The target is an SgcJ/EcaC family oxidoreductase from a Chlamydiia bacterium.

Target sequence: MTKYVRYFVFTFFCFTAADVFALDDEDIMSINQVVAGYVDAWNNYHGEGFSKDFTDDAEFINIFGMVFSGKESIEKRHILIHQTILKDSIFEVLEMNIREAAPGVAVALVHWRVDGFQKPGNNNVKETIYGVFSHTFIKNQGKWEIAHTQNTLKRS

Starting minibinder: MEFFFDPDSAEDLKRMFRQMVEQLMDQGLMDEEDLDNFLAEFGFPSYDDSDDAEEFLRLVEVLGELFP

Computed backbone of the complex, before any changes:
């Protein structure tokens, strides 16, 4: 780089240091693979392995505000729902927005659709439901994991 | 913020269960017939007729555990 570019780069570095909490392509691919992993667990493994890429102390908040703490609790919960109202259901990611909130911390919004929701009290009716996972991801030793999830239902 | 309900209070647990049901009804995920069938499945022909906090705690837990 020329002498002229070096001075401009210093100015950019100060400006971009204020603006550059940005994930590179490898980070985005890693976060996408985490999401694909729990989608696979949902669709193909009856919830087994759902929490594989969650942190050991992760928390999951359900649609009612109930908190399930720890990797084992989260997975056991997802296995249970695949025996009941979400048996044979299909989880689909409609849209995902990812941003880095701080170095090694990302927030992702996963807009989802679930086909085959079985209404409580009515085993013969299956519906499609929509919602959003809000995930806090943390990077530990080069690996992205989910530390926190909020699930929120969408209308229609 | 503290708990908005007393888990030993049948009135508080009824209110929480009602709020959960109202959320599901607003989302189109439960109607009144579905609720009646759900309550019958767990031995509650009407939740308004009970003042047993343990029974309402069980209803809140069962319904809450069914949803991610």
């Amino acid at each position: 780089m020329t002498k002229y570019v070096r001075y401009f780069v210093f100015t950019f570095f100060c400006f971009t240091a204020a603006d550059v909490f940005a994930l590179d392509d490898e980070d985005i691919m890693s976060i996408n693979q985490v999401v694909a992993g729990y989608v696979d667990a949902w669709n193909n493994y009856h919830g087994e392995g759902f929490s594989k890429d969650f942190t050991d102390d992760a928390e999951f908040i359900n649609i009612f505000g109930m908190v399930f703490s720890g990797k084992e609790s989260i997975e056991k919960r997802h296995i249970l729902i695949h025996q009941t109202i979400l048996k044979d259901s299909i989880f689909e990611v409609l849209e995902m927005n990812i941003r880095e909130a701080a170095p090694g911390v990302a927030v992702a919004l996963v807009h989802w659709r679930v086909d085959g929701f079985q209404k409580p009290g009515n085993n013969n009716v299956k519906e499609t439901i929509y919602g959003v996972f809000s995930h806090t991801f943390i990077k530990n030793q080069g690996k992205w994991e989910i530390a926190h999830t909020q699930n929120t239902l969408k209308r229609s | 913020m503290e708990f908005f309900f007393d888990p030993d209070s049948a009135e508080d647990l009824k209110r929480m269960f009602r709020q959960m049901v109202e959320q599901l009804m607003d989302q189109g995920l439960m109607d009144e017939e579905d609720l009646d069938n759900f309550l019958a499945e767990f031995g509650f022909p009407s939740y308004d007729d009970s003042d047993d906090a343990e029974e309402f705690l069980r209803l809140v837990e069962v319904l809450g555990e069914l949803f991610p």

Nothing here was measured: every structure and every effect on binding is a computed prediction.

For the F38V mutant, predicted affinity declined relative to the starting design, which served as the reference until a mutant beat it. The binder's Phe38, in helix 2, had only grazed the target's Pro120 and Gly121, yet with valine there the complex could not be modelled with confidence. So faint a contact did not explain the loss.

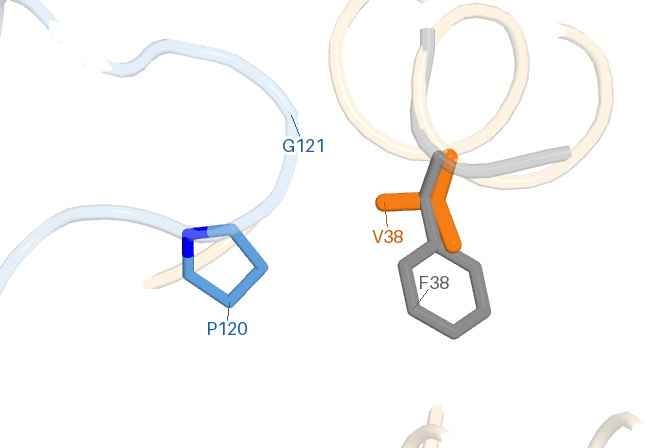
F38V beside the target's Pro120 and Gly121, with the old side chain in gray, the new one in orange and target residues in blue. These views use one predicted model apiece and draw its polar contacts as dashes; the discussion ignores those that don't recur across predictions.

With L66F+F67L in place, predicted binding fell. At the end of helix 3, the binder's Leu66 had rested on the target's Thr84 and Ile85. Its neighbor Phe67 had lain against the target's Ile63, Phe64, Ile85, Phe117 and Pro120. The mutant had no reliable pose. Removing a ring from that hydrophobic patch was a plausible cause, though the edits were not tested separately.

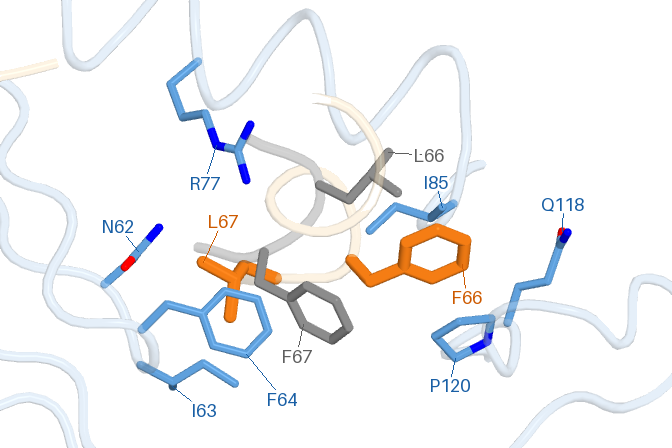
L66F+F67L, with target residues including Ile63, Phe64, Ile85 and Pro120.

The Q23F mutant was predicted to bind about as well as the reference. In helix 1, the binder's Gln23 had hydrogen-bonded to the backbone of the target's Ile63 and touched Phe64. Phenylalanine gave up that bond but packed against Ile63, Phe64 and Leu153, apparently an even trade. The edit was not kept.

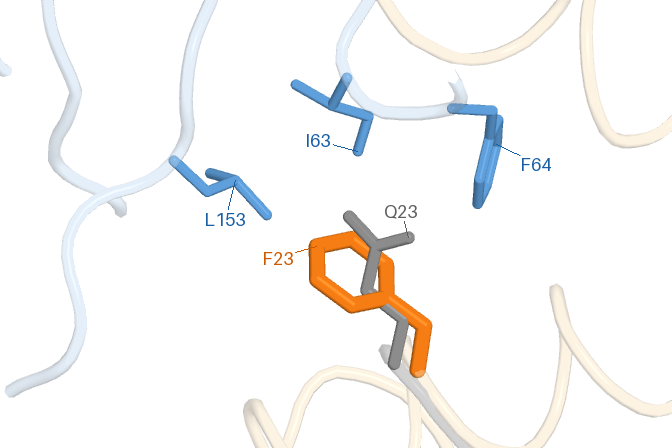
Q23F with the target's Ile63, Phe64 and Leu153.

Mutant L24M showed a loss in computed affinity. The binder's Leu24, also in helix 1, had sat against the target's Phe64, and methionine left the binding pose uncertain. Both side chains are hydrophobic, so leucine's compact, branched shape may have mattered.

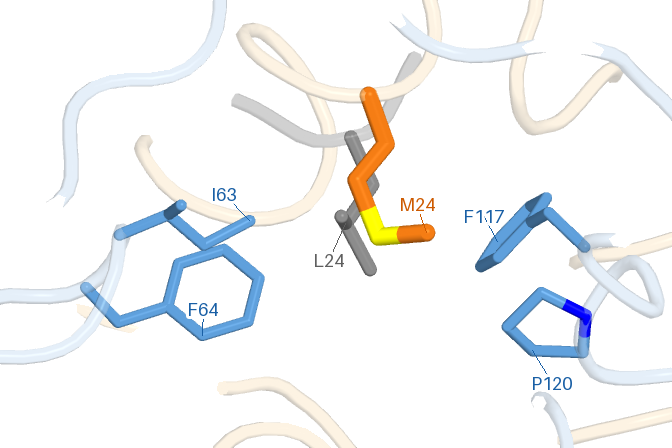
L24M with the target's Ile63, Phe64, Phe117 and Pro120.

Consider L66M, which improved predicted binding and became the reference. The binder's Met66 kept leucine's contact with the target's Ile85 and let go of Thr84. Elsewhere, the backbone of the binder's Asp26 gained a hydrogen bond to the target's Arg155. A flexible side chain may have let the binder settle differently, but the local contacts offered no clear reason for the gain.

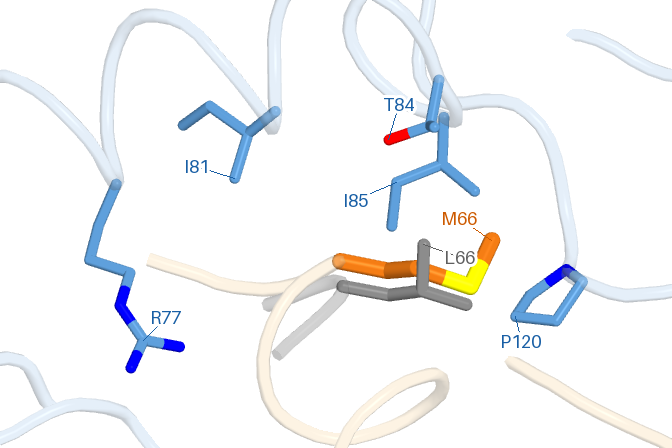
L66M with the target's Arg77, Ile81, Thr84, Ile85 and Pro120.

For F38Y+P68L, predicted affinity dropped sharply. The binder's terminal Pro68 had nestled against the target's Trp42, Ile81 and Leu86, with backbone hydrogen bonds to Ile63 and Asn151, while Phe38 had made only its glancing contact. No dependable pose emerged, so the damage could not be traced to either the new hydroxyl at 38 or the leucine at 68.

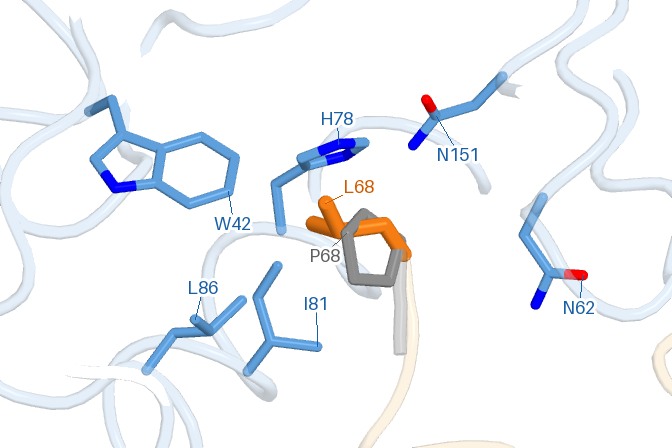
P68L, with target residues including Trp42, Ile81, Leu86 and Asn151.

With L24F+D26Y in place, modelled binding fell steeply. These edits put large rings into helix 1, where the binder's Leu24 had met the target's Phe64 and the backbone of Asp26 had bonded to the target's Arg155. The pose again became uncertain. Together with L24M, this suggested that position 24 was particular about shape, although the tyrosine could also have been responsible.

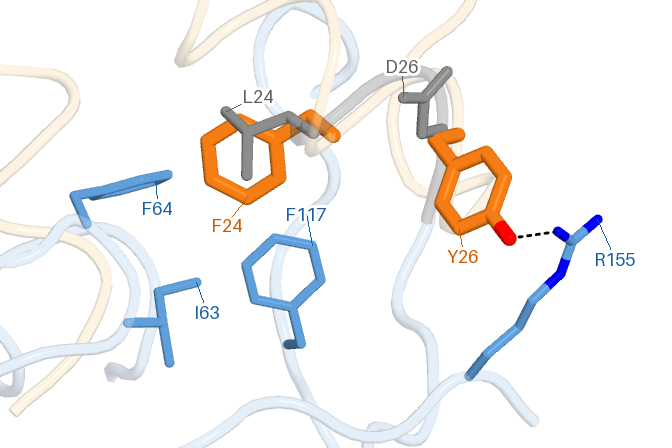
L24F+D26Y with the target's Ile63, Phe64, Phe117 and Arg155.

The E2R+F56L mutant was a better predicted binder than the reference and replaced it. The binder's Glu2 had scarcely reached the target's Val67. Arginine packed against that residue, paired with it backbone to backbone, hydrogen-bonded to Ser69 and formed a salt bridge with Glu59. A positive charge near this acidic target strand was the likelier source of the gain, since binder position 56 made no lasting target contact before or after. An indirect role for Leu56 remained possible, and the binder's Phe38 also settled onto the target's Pro120.

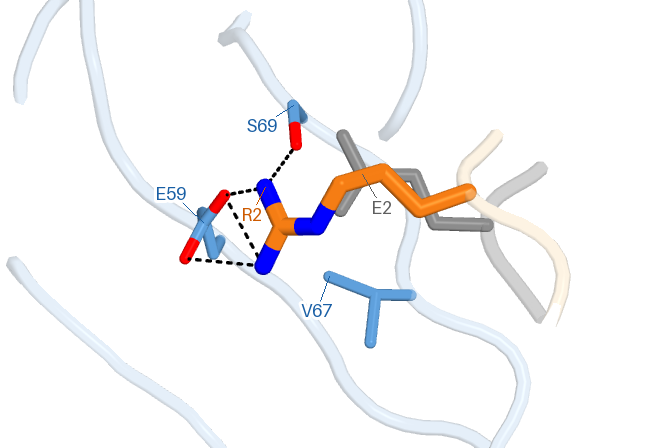
E2R with the target's Glu59, Val67 and Ser69.

Mutant Q27H+P68F showed a gain in predicted affinity and became the reference. The binder's Gln27 had only brushed the target's Leu153, Lys154 and Arg155, whereas histidine packed against them. The binder's new Phe68 preserved proline's contacts and backbone bonds, and also reached the target's Trp112 and Phe133. Its ring seemed to fill a largely aromatic pocket that proline had left partly empty, though either edit could have contributed.

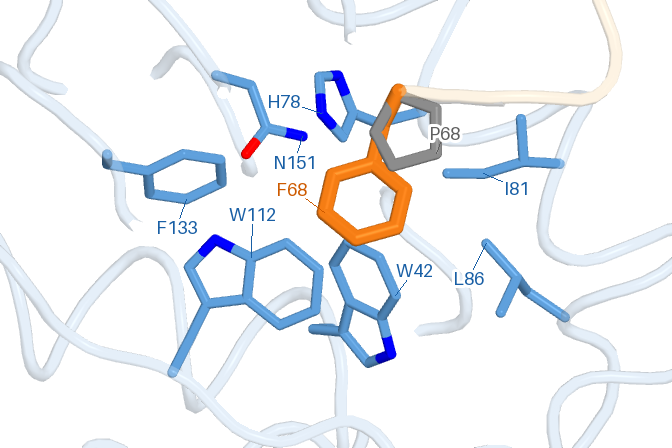
P68F, with target residues including Trp42, Ile81, Leu86, Trp112 and Phe133.

Consider G64M+F67K, which greatly weakened predicted binding. The binder's Phe67 had been surrounded by hydrophobic target residues, but lysine abandoned them and barely reached Thr84. The binder's Met64 lost glycine's backbone bond to the target's Asn62, instead bonding to Arg77 and touching the target's Met66. Contacts shifted across the interface, probably because a charged side chain suited the oily patch poorly, perhaps compounded by the added bulk at 64.

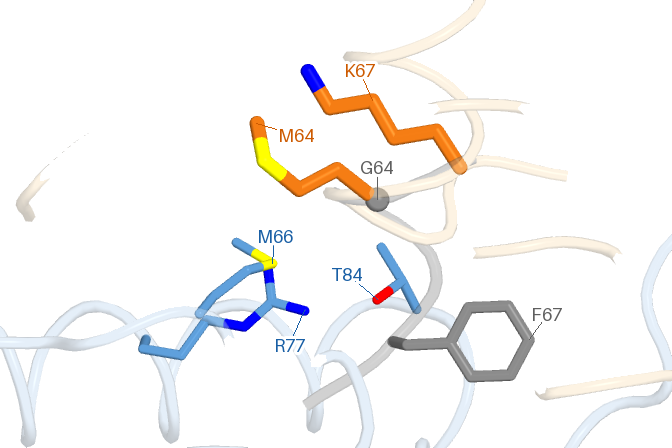
G64M+F67K, with the old binder laid onto the new pose, beside the target's Met66, Arg77 and Thr84.

For E65D+M66E, predicted affinity declined. The binder's Asp65 kept glutamate's backbone bond to the target's Arg77, but packed against Leu80 instead of Arg77. The binder's Glu66 still touched the target's Ile85, now placing an acid beside a hydrophobic side chain. That mismatch may have been costly, and hydrogen bonds to the target's Asn62 and Asn122 also disappeared.

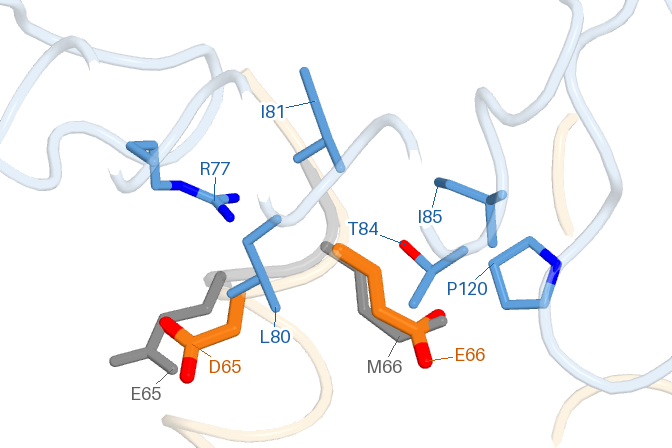
E65D+M66E, with target residues including Arg77, Leu80 and Ile85.

With H27A+F68M in place, computed binding fell. The binder's Ala27 held on to the target's Leu153 and gained a backbone bond to Ser156, but lost Lys154 and Arg155. The binder's Met68 retained its backbone bonds and touched the target's Trp42 and Trp112, while losing Ile81, Leu86 and Phe133. Both substitutions reduced packing, consistent with the rings having been useful.

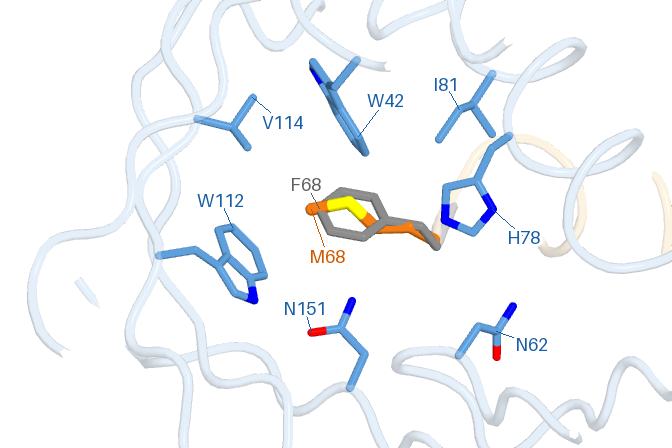
F68M, with target residues including Trp42, Ile81, Trp112 and Asn151.

The E65D+F68Y mutant was a worse predicted binder than the reference, although its contact pattern looked promising. The binder's Asp65 formed a salt bridge with the target's Arg77, and Tyr68 kept all of phenylalanine's partners while adding His78. The binder's Gly64, however, lost its bond to the target's Asn62. Burying a hydroxyl may have carried a cost, but E65D and that lost bond were common to this mutant and the previous Asp65 one, so tyrosine could not be singled out.

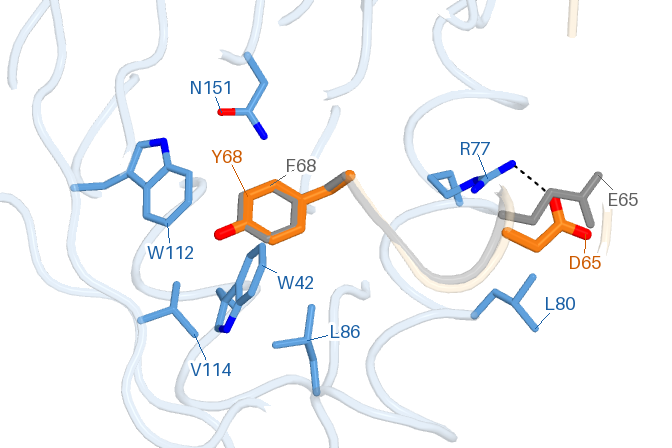
E65D+F68Y, with target residues including Trp42, Arg77, Leu86 and Trp112.

Mutant D34N showed essentially no change in predicted affinity and was not kept. In helix 2, the binder's Asp34 had made a salt bridge with the target's Lys119 and a hydrogen bond to Asn122. Asparagine merely leaned on Lys119, while the backbone of the binder's Gly28 picked up a bond to that lysine. The salt bridge seemed dispensable, or at least replaceable.

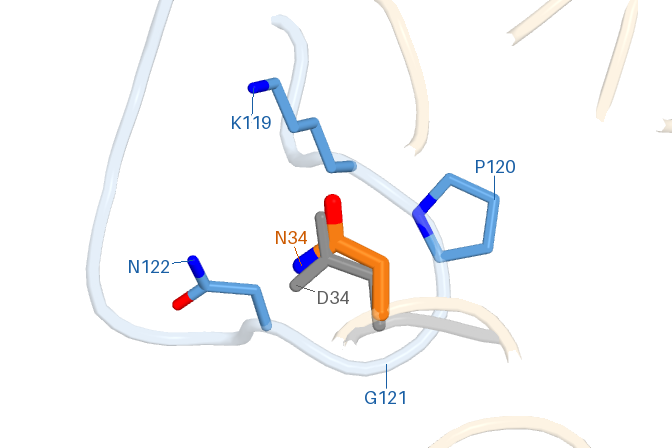
D34N with the target's Lys119, Pro120, Gly121 and Asn122.

Consider D34G+F38T, which left predicted binding about level and the reference unchanged. The binder's Gly34 lost the salt bridge but reached the target's Asn122 through its backbone. Thr38 traded phenylalanine's packing on the target's Pro120 for a hydrogen bond to the Gly121 backbone. The binder's Gly28 again bonded to Lys119, and its Met66 met Pro120. Position 38 therefore did not always need a ring, and threonine's hydroxyl may have supplied what the similarly sized valine lacked.

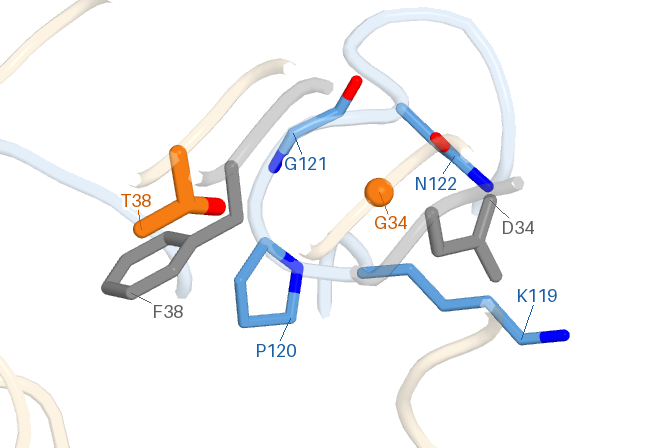
D34G+F38T with the target's Lys119, Pro120, Gly121 and Asn122.

For M1I+M66V, modelled affinity declined. The binder's Met1 had lain against the target's Met66 and Phe68, whereas isoleucine made no persistent contact. At binder position 66, valine still touched the target's Ile85. The lost N-terminal packing was the visible difference, though a shorter, beta-branched residue at the end of helix 3 might also have hurt.

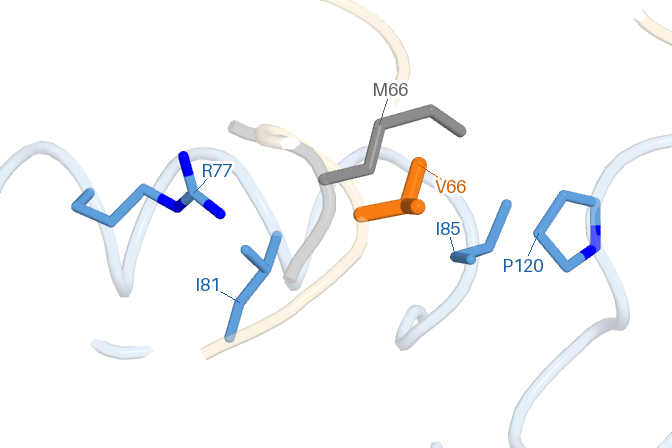
M66V with the target's Arg77, Ile81, Ile85 and Pro120.

With Q23L+D34E in place, predicted binding rose, making this the reference. The binder's Leu23 exchanged glutamine's hydrogen bond for packing on the target's Ile63 and Phe64. Glu34 kept aspartate's salt bridge to the target's Lys119 and its bond to Asn122, and its longer side chain also lay along Lys119, Gly121 and Asn122. The binder's Met16 gained contact with the target's Met66. Since earlier edits at 23 and 34 had been neutral, the gain may have reflected a closer fit more than hydrophobicity or charge alone.

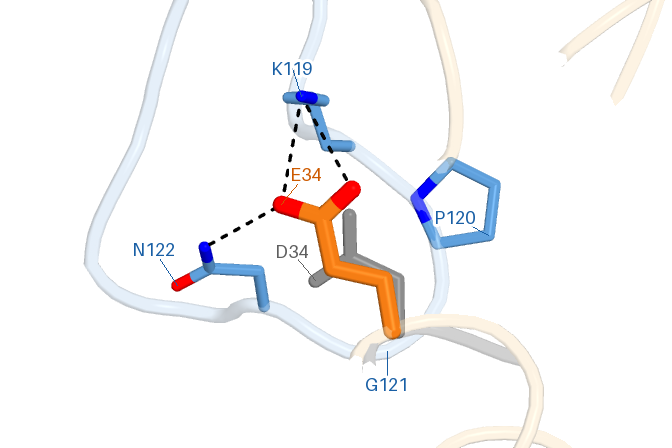
D34E with the target's Lys119, Pro120, Gly121 and Asn122.

The F38Y+F67L mutant was predicted to be a far worse binder than the reference. The binder's Tyr38 packed on the target's Pro120 as phenylalanine had. Leu67 kept the target's Ile63, Phe64 and Phe117 but no longer reached Ile85 or Pro120, and the binder's Arg2 lost its bond to Ser69. Leucine seemed too small to span the patch. However, F38Y had also appeared in an earlier large loss, so the blame remained uncertain.

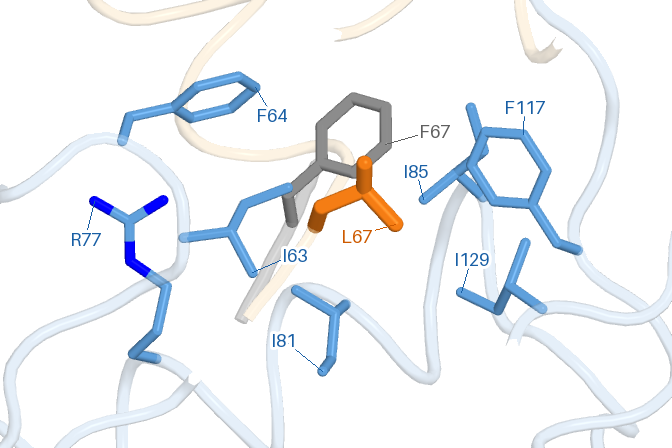
F67L, with target residues including Ile63, Phe64, Ile85 and Phe117.

The best design overall carried E2R+Q23L+Q27H+D34E+F56L+L66M+P68F. It had a confidently modelled interface and was predicted to bind far better than the starting design.

Final sequence: MRFFFDPDSAEDLKRMFRQMVELLMDHGLMDEEELDNFLAEFGFPSYDDSDDAEELLRLVEVLGEMFF

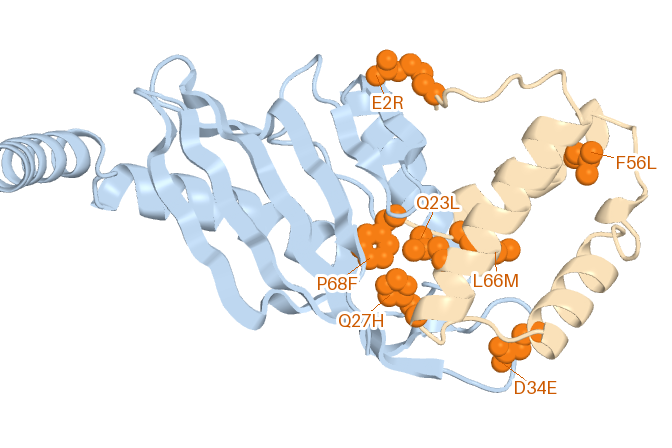
The final complex, with the target in pale blue, the binder in pale orange and side chains that differ from the start as orange spheres.

On this target, the predictions favor a binder that ends in a pair of phenylalanines. The binder's Phe67 spans the target's Ile63, Phe64, Ile85, Phe117 and Pro120. Its Phe68 fills the pocket lined by Trp42, Ile81, Leu86, Trp112 and Phe133, with backbone bonds to Ile63 and Asn151. Just before them, the preferred binder residues are Gly64 and Glu65, whose backbones bond to the target's Arg77, and a flexible, hydrophobic Met66 against Ile85.

Along helix 1, the predictions favor Met20, Leu23 and Leu24 around the target's Phe64, and His27 against Leu153, Lys154 and Arg155. At the N-terminus, they favor keeping Met1 for packing and placing a positive Arg2 near the target's Glu59. The target loop from Lys119 to Asn122 appears more forgiving, though the best design met it with Glu34 and Phe38.

The predictions argue against leucine or lysine at binder position 67, replacing Leu24, valine or tyrosine at 38, aspartate at 65, and leucine, methionine or tyrosine at 68. They also disfavor mutants with an acid, a ring or valine at 66. Most of these warnings come from paired edits, so they apply most firmly to the combinations tried.